Side-chain variants of a minibinder against a DUF5333 protein

The target was a DUF5333 domain-containing protein from Paracoccaceae, possibly represented by a single domain. Its site was largely helical, with nonpolar side chains lying among numerous arginines.

Target sequence: MSRLVPMIALALLVAQPLRADQWDALRADPVISEGLIRFAIARHIHNRCDDISARRLRALGYITSLVNMAEDMGYSRSEIRAYVDDEAEQDRVRALADERLAARGASPEQMDGYCTVGREEIAAGSEIGRLLR

Starting 75-residue minibinder: NKELIKLVMAKLTPKEQKIYKLILEGNDDEEFDSFSNKDIKSVLKTAAKVNEDNGSDLAEFFKIVYQNIEAFERR

Predicted starting complex, target first:
Amino acid sequence: MSRLVPMIALALLVAQPLRADQWDALRADPVISEGLIRFAIARHIHNRCDDISARRLRALGYITSLVNMAEDMGYSRSEIRAYVDDEAEQDRVRALADERLAARGASPEQMDGYCTVGREEIAAGSEIGRLLR
Amino acid sequence: NKELIKLVMAKLTPKEQKIYKLILEGNDDEEFDSFSNKDIKSVLKTAAKVNEDNGSDLAEFFKIVYQNIEAFERR
């Protein structure tokens, strides 16, 4: 059977405790995860395209809906804030947003791509486009 | 909670009261977008403080929104 290395990295380290990730359910939820990635895409477009601005009240409403979904999963507002404040989770979501933008031709090497993607989203009336103008 | 809304309003300037009403109503993004991030953040900070002082977990909600509005400042 297994020579024990993946689970046994634990066993070879013997005393190293495993900690339950308190955000496993939030991180794994596809609706919340997609929502956070879309919010990060809108943020990147706003910050990197001078001709596009954020609809900040709509952004507030979008975040409110994600908070409500997490509350429906049983998380308290304190737990949700701890998740949103976590730098590693912020970096993960940002990297996924950057990946999706790069796949559509928006990157530091192709800065005008942010404006092109932003205009496409606005014209489509997408979840991202509704956060922009 | 009408009592908490009144307590927040009492600590806001007339300009900030307009912002807070727009946040509560959620329906006029053009007027809202005419206000600076500084003023919006001041309102959210006051709302969080009042709710915290009165034991309302809406304080955490206003802190979440505060952080996420800040994300649109780095332009």

All structures and effects reported here came from computational prediction, not measurement. Each trial edited the binder ranked highest so far, termed the current lead, and was compared with it.

1. It seemed from the prediction that the p.Ile69Gln variant bound less strongly than the starting design. Binder Ile69, in helix 5, only grazed target Arg56, and glutamine grazed Arg56 and Leu60. These slight contacts explained little, although binder Asp29 also lost its salt bridges to target Arg55 and Arg133.

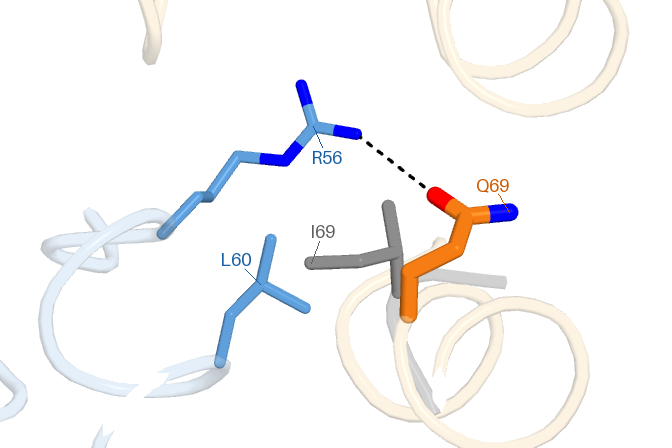
The p.Ile69Gln edit beside target Arg56 and Leu60, with the old side chain gray, the new one orange and target residues blue. Here and below, any dashes link polar atoms that lie close in one sampled model; a bond that most other predictions lack is treated as absent in the text.

2. Together, p.Asn37Ile and p.Lys63Thr probably left the binder attached far less tightly, as modelled. Binder position 37, in helix 4, exchanged a hydrogen bond to target Arg56 for packing, and binder Asp33 lost its salt bridge to that arginine. In helix 5, threonine still lay against target Arg81 without lysine's like charge. Poorer polar pairing with Arg56 was a plausible cause, but neither edit was isolated.

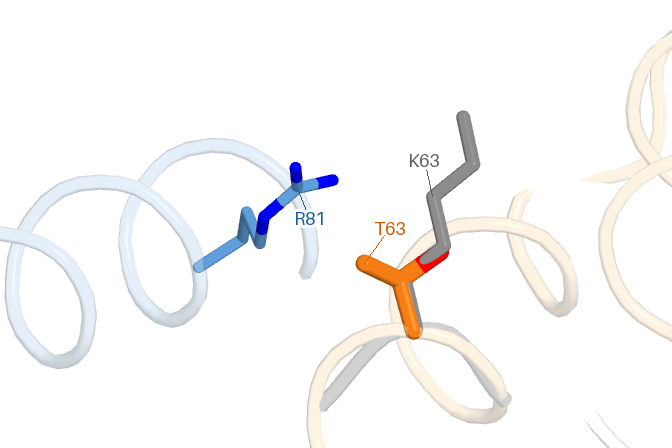
The p.Lys63Thr edit beside target Arg81.

3. In the variant with p.Phe32Ile and p.Arg74Leu, the binder's predicted hold was far weaker. Binder Phe32, in helix 3, had rested on target Arg56 and Leu57, whereas binder Arg74, in the terminal loop, had scarcely reached the target. Loss of the aromatic ring was the likelier cause, but the variant could not be placed reliably.

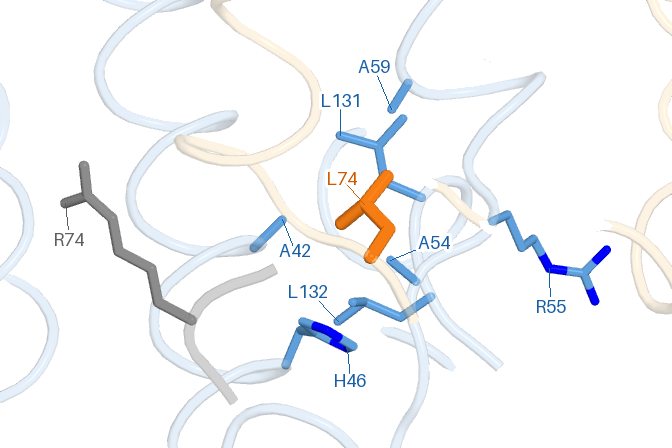
The p.Arg74Leu edit, laid onto the earlier pose, with target residues including His46, Ala54 and Arg55.

4. The p.Val65Tyr variant appeared in the model to bind about as strongly as the current lead. In helix 5, tyrosine preserved valine's packing on target Leu60 and added a hydrogen bond to target Thr64. Binder Asp29 traded two salt bridges for contacts with target Arg58, so gains and losses may have cancelled.

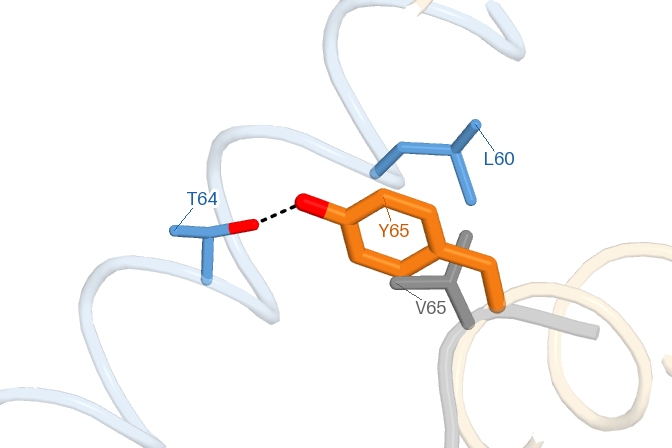
The p.Val65Tyr edit beside target Leu60 and Thr64.

5. The p.Glu60Arg edit was predicted to leave binding much looser. Binder Glu60, in helix 5, had lain against target Arg77, Ser78 and Arg81, forming a salt bridge with the last. Arginine forfeited that bridge and brought a positive charge near Arg77, and the pose shifted, consistent with repulsion.

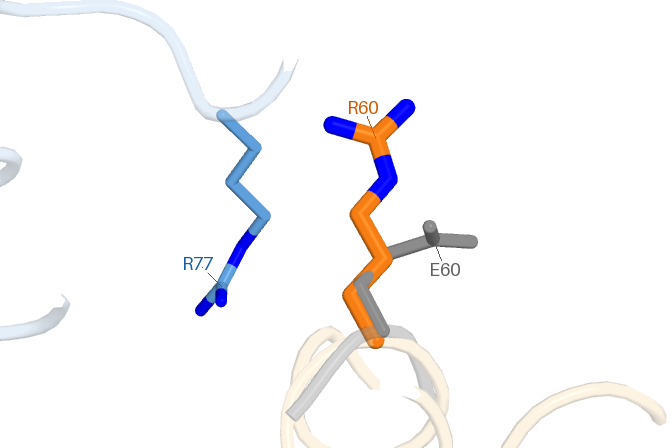
The p.Glu60Arg edit beside target Arg77, with the old binder laid onto the new pose.

6. In the p.Ala71Leu variant, the computed hold on the target was essentially unchanged. This helix 5 position still packed against target Arg43, while its backbone hydrogen bond moved from Arg43 to target Asn47. There was apparently room for a larger nonpolar group, but no reward for it.

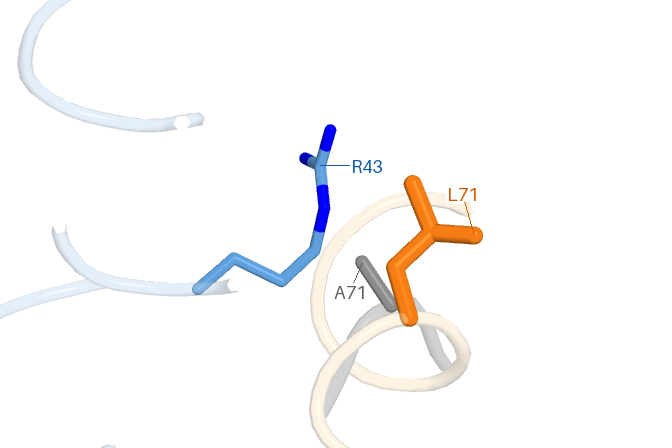
The p.Ala71Leu edit beside target Arg43.

7. It seemed from the model that the p.Glu60Asp variant bound about as strongly as the current lead. Aspartate retained the packing on target Arg77, Ser78 and Arg81 and the salt bridge to Arg81. Set against trial 5, this suggested that charge mattered more than length.

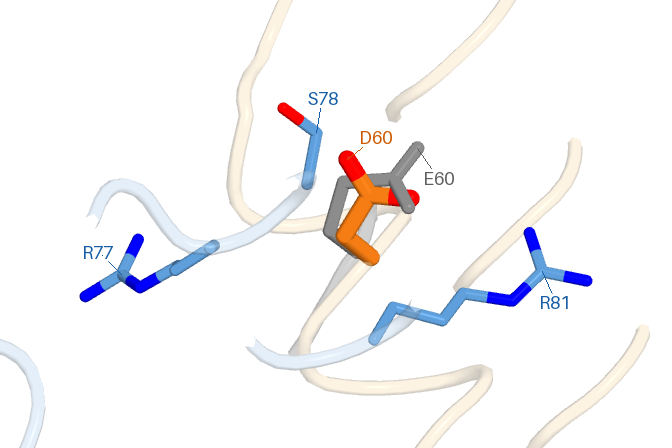
The p.Glu60Asp edit beside target Arg77, Ser78 and Arg81.

8. Combining p.Phe61Glu with p.Ala71Asp probably loosened binding greatly, according to the prediction. The original helix 5 residues had touched target Thr64 and Arg43, respectively, and no dependable pose emerged for the variant. Partly burying a carboxylate is costly and aspartate suits helices poorly, but the two effects could not be separated.

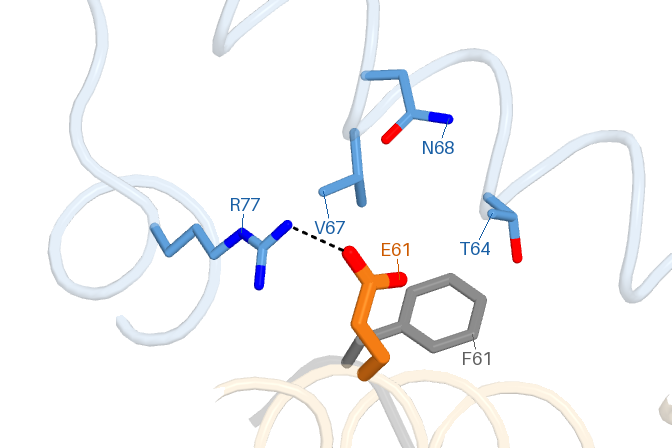
The p.Phe61Glu edit with target Thr64, Val67, Asn68 and Arg77.

9. In the p.Asn68Val variant, the binder's predicted hold was far stronger. Binder Asn68, in helix 5, had set a polar amide against target Phe39 and Ile63. Valine kept both contacts and also reached target Ala59 and Leu60. It probably suited this hydrophobic patch because it could be buried without leaving hydrogen-bonding groups unsatisfied. The variant became the current lead.

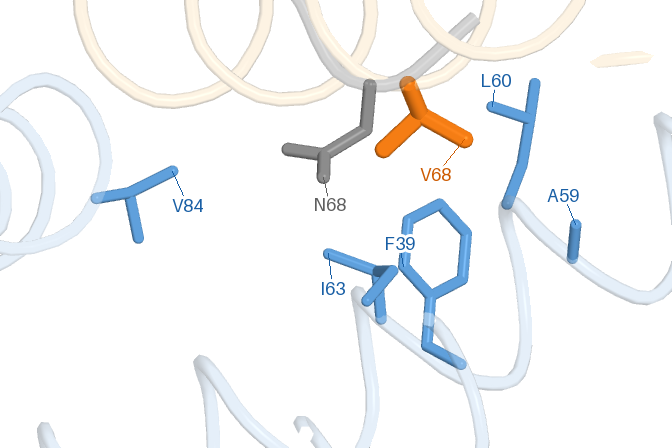
The p.Asn68Val edit with target Phe39, Ala59, Leu60, Ile63 and Val84.

10. The p.Glu60Lys variant appeared in the model to bind far less strongly than the current lead. The salt bridge to target Arg81 gave way to one with target Glu71, and the binder shifted. As with arginine, a positive residue seemed unable to replace an acid facing this basic surface.

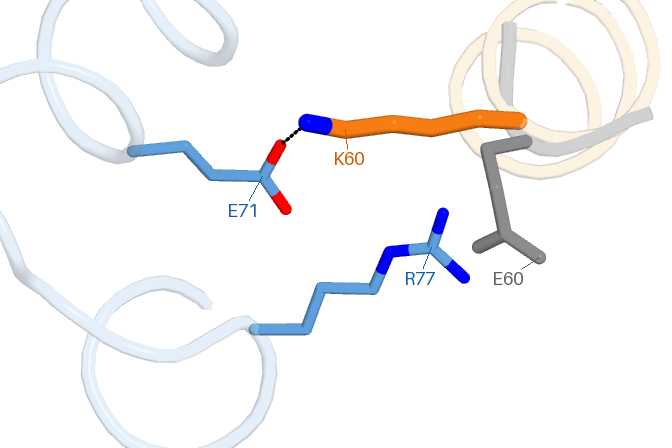
The p.Glu60Lys edit with target Glu71 and Arg77, the old binder laid onto the new pose.

11. The p.Phe35Tyr edit was expected to leave binding about as tight as before. This loop residue hydrogen-bonded to target Arg56 through its backbone in both forms, which probably made the added hydroxyl immaterial.

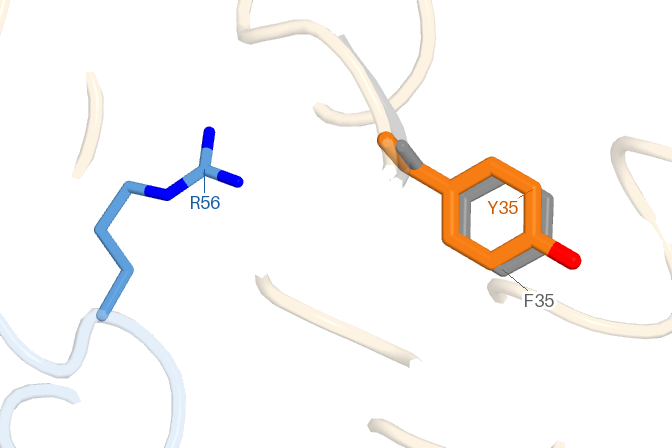
The p.Phe35Tyr edit beside target Arg56.

12. In the p.Ile64Gln variant, the modelled hold was much weaker. Binder Ile64, in helix 5, had nestled against target Val67, Ile80 and Arg81. Glutamine instead met target Ile63 and hydrogen-bonded to target Thr64, while binder Asp57 lost its salt bridge to target Arg77. The new polar bond apparently could not repay the lost hydrophobic packing.

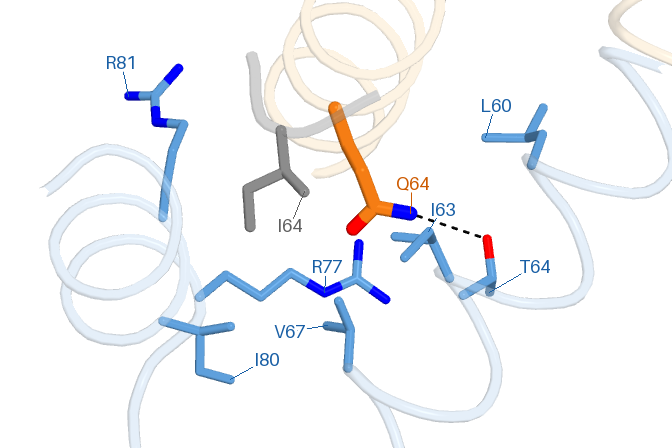
The p.Ile64Gln edit with target residues including Ile63, Thr64, Val67, Ile80 and Arg81.

13. It seemed from the prediction that the variant with p.Asp33Gln and p.Phe72Trp bound less strongly than the current lead. In helix 3, glutamine kept the backbone-mediated hydrogen bonds with target Arg56 but lost aspartate's salt bridges to Arg56 and Arg133. In the terminal loop, tryptophan retained packing on target Phe39, Arg43, His46 and Ala54 but left Ala59. Either the missing charge or the larger ring could have been responsible.

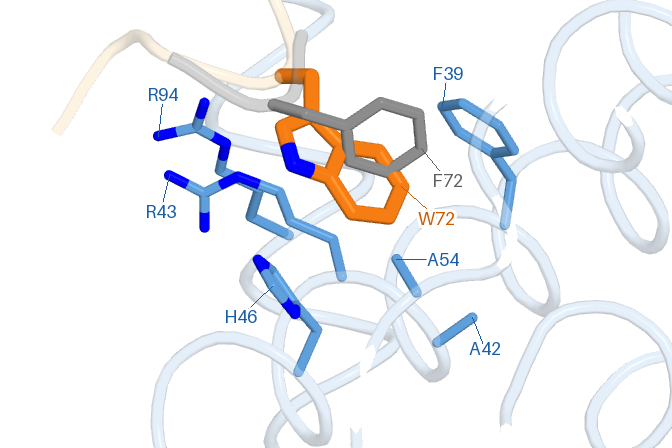
The p.Phe72Trp edit with target residues including Phe39, Arg43, His46 and Ala54, the old binder laid onto the new pose.

14. Together, p.Ile23Phe and p.Val65Tyr probably left the binder attached more tightly, as modelled. In helix 2, phenylalanine packed against target Leu60, which isoleucine had only brushed. Binder Tyr65 kept valine's contact with the same leucine and added a hydrogen bond to target Thr64. Since tyrosine alone had been neutral in trial 4, the gain may have depended on binder Phe23 or Val68. Both edits joined p.Asn68Val in the current lead.

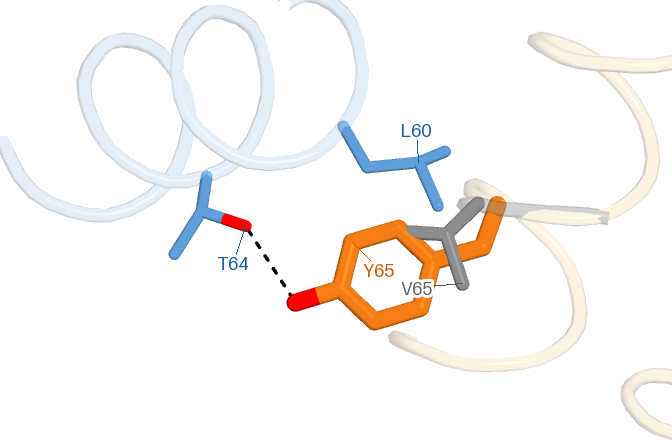
The p.Val65Tyr edit beside target Leu60 and Thr64.

15. In the variant with p.Phe35Tyr and p.Phe61Leu, the predicted hold was about the same. Binder position 35 again kept its backbone bond to target Arg56. Binder Phe61 had covered target Thr64, Val67 and Arg77, whereas leucine reached only Val67, suggesting that the ring's wider footprint was dispensable.

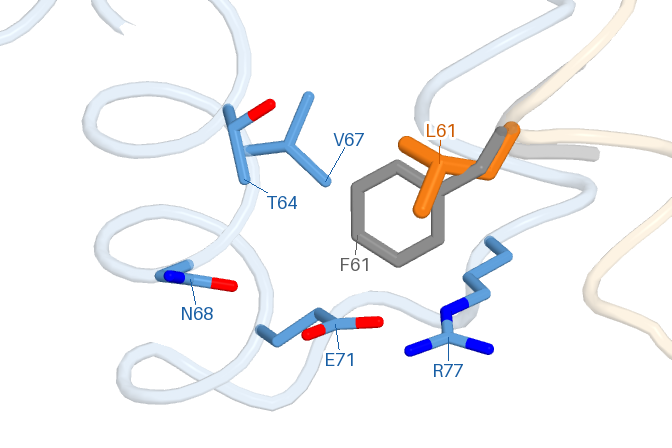
The p.Phe61Leu edit with target Thr64, Val67, Asn68, Glu71 and Arg77.

16. The variant with p.Phe61Leu and p.Gln67Leu appeared in the model to bind about as strongly as the current lead. Binder Leu61 again retained only target Val67. Further along helix 5, binder Leu67 settled on target Val84 and Asp85, which glutamine had merely skimmed, but this extra packing brought no evident benefit.

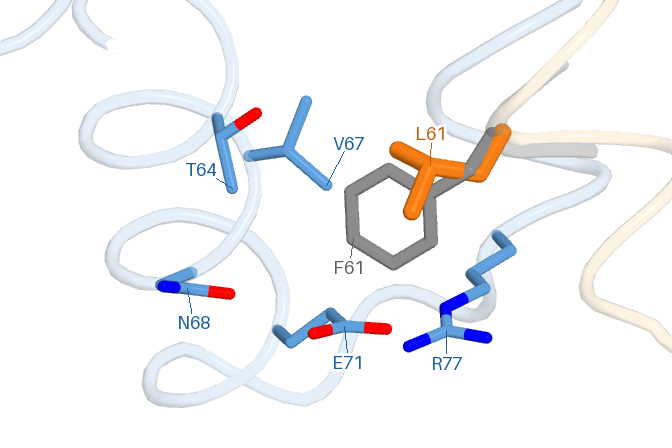
The p.Phe61Leu edit with target residues including Thr64, Val67 and Arg77.

17. The pair p.Phe23Ile and p.Glu73Asp was predicted to leave binding about as tight. The restored isoleucine had only glancing contact with target Leu57 and Leu60, and either acid at binder loop position 73 hardly met target Asn47. Phe23 thus looked unnecessary, pointing to Tyr65 in the presence of Val68 as the likelier source of the gain in trial 14, though not isolating it.

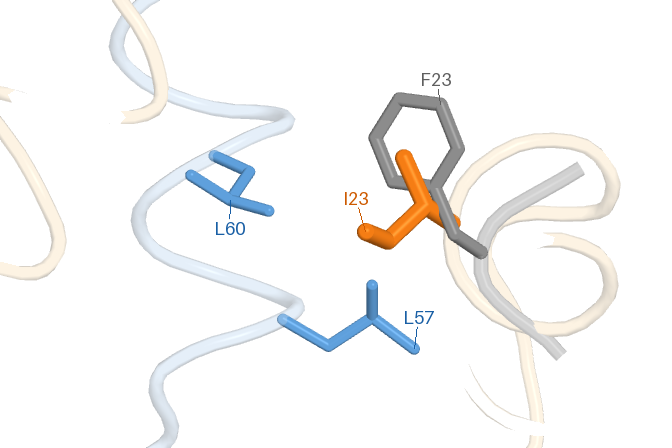
The p.Phe23Ile edit beside target Leu57 and Leu60.

18. In the variant with p.Leu58Trp and p.Phe61Glu, the computed hold was essentially unchanged. In helix 5, tryptophan lay against target Arg77, which leucine had only grazed. Binder Glu61 kept contact with target Val67 and formed a salt bridge with Arg77, but approached the like charge of target Glu71. Its tolerance here cast suspicion on p.Ala71Asp in trial 8, although the surrounding binder sequence differed.

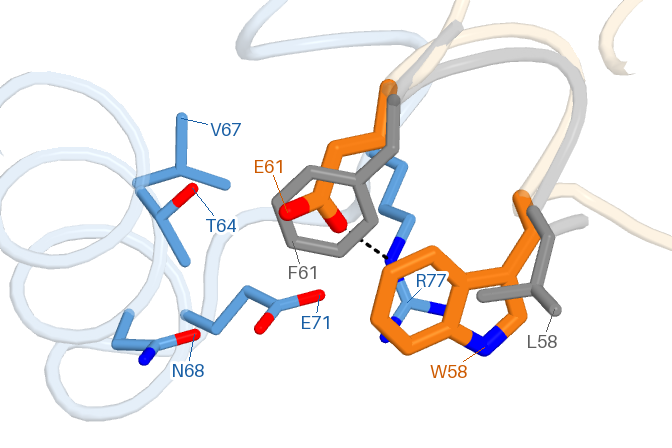
The p.Phe61Glu and p.Leu58Trp edits with target Thr64, Val67, Asn68, Glu71 and Arg77.

19. It seemed from the prediction that the p.Asp33Tyr variant bound less strongly than the current lead. Tyrosine packed against target Arg55, Arg56 and Arg133 but could not reproduce aspartate's salt bridges to the latter two. Binder Asp29 also lost salt bridges, while binder Asp28 gained others. Together with trial 13, this suggested that position 33 needed its negative charge.

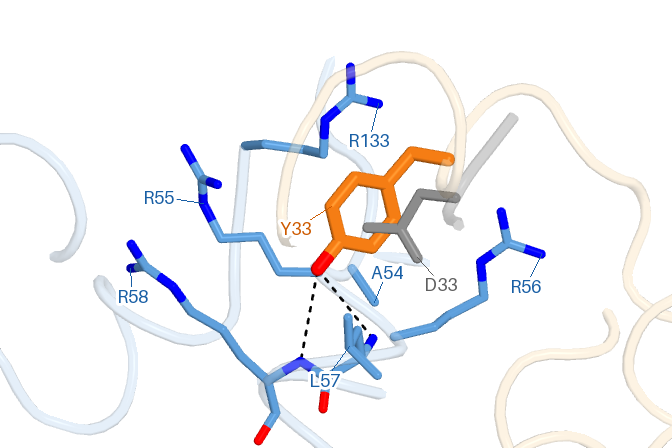
The p.Asp33Tyr edit with target residues including Arg55, Arg56, Leu57 and Arg133.

The highest-ranked design was that of trial 14, carrying p.Ile23Phe, p.Val65Tyr and p.Asn68Val. Its interface was modelled confidently, and it was predicted to bind far more strongly than the starting design.

Final sequence: NKELIKLVMAKLTPKEQKIYKLFLEGNDDEEFDSFSNKDIKSVLKTAAKVNEDNGSDLAEFFKIYYQVIEAFERR

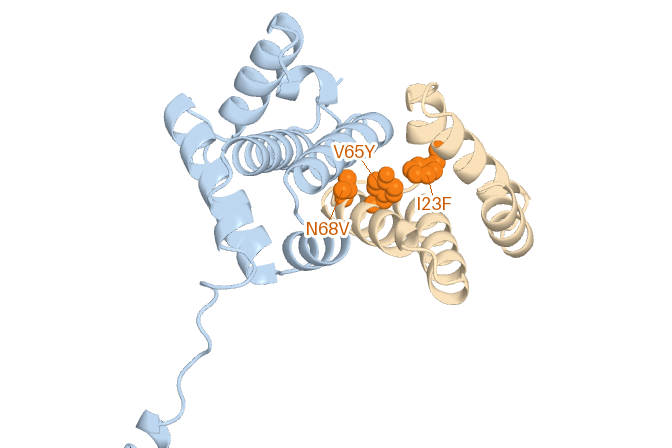
The final complex, with the target pale blue, the binder pale orange and side chains differing from the start as orange spheres.

Overall, the predictions favored a binder that laid nonpolar side chains from helix 5 across the target's hydrophobic surface. The clearest preferences were valine at binder position 68, against target Phe39, Ala59, Leu60 and Ile63, and isoleucine at position 64. Binder Tyr65, accompanied by Val68, appeared to suit target Leu60 and Thr64. Binder Phe32 and Phe72 supplied broad aromatic packing, although neither was tested alone, while positions 23, 35, 58, 61 and 67 accepted alternatives in at least some combinations.

Around this core, the predictions favored acids facing the target's arginines: glutamate or aspartate at binder position 60 for target Arg81, and aspartate at position 33 for target Arg56 and Arg133. They disfavored a positive charge at binder position 60, polar amides at 64 and 68, and a neutral residue at 33. On the weaker evidence of paired edits, they also argued against aspartate at binder position 71 and against removing the hydrogen bond of binder Asn37.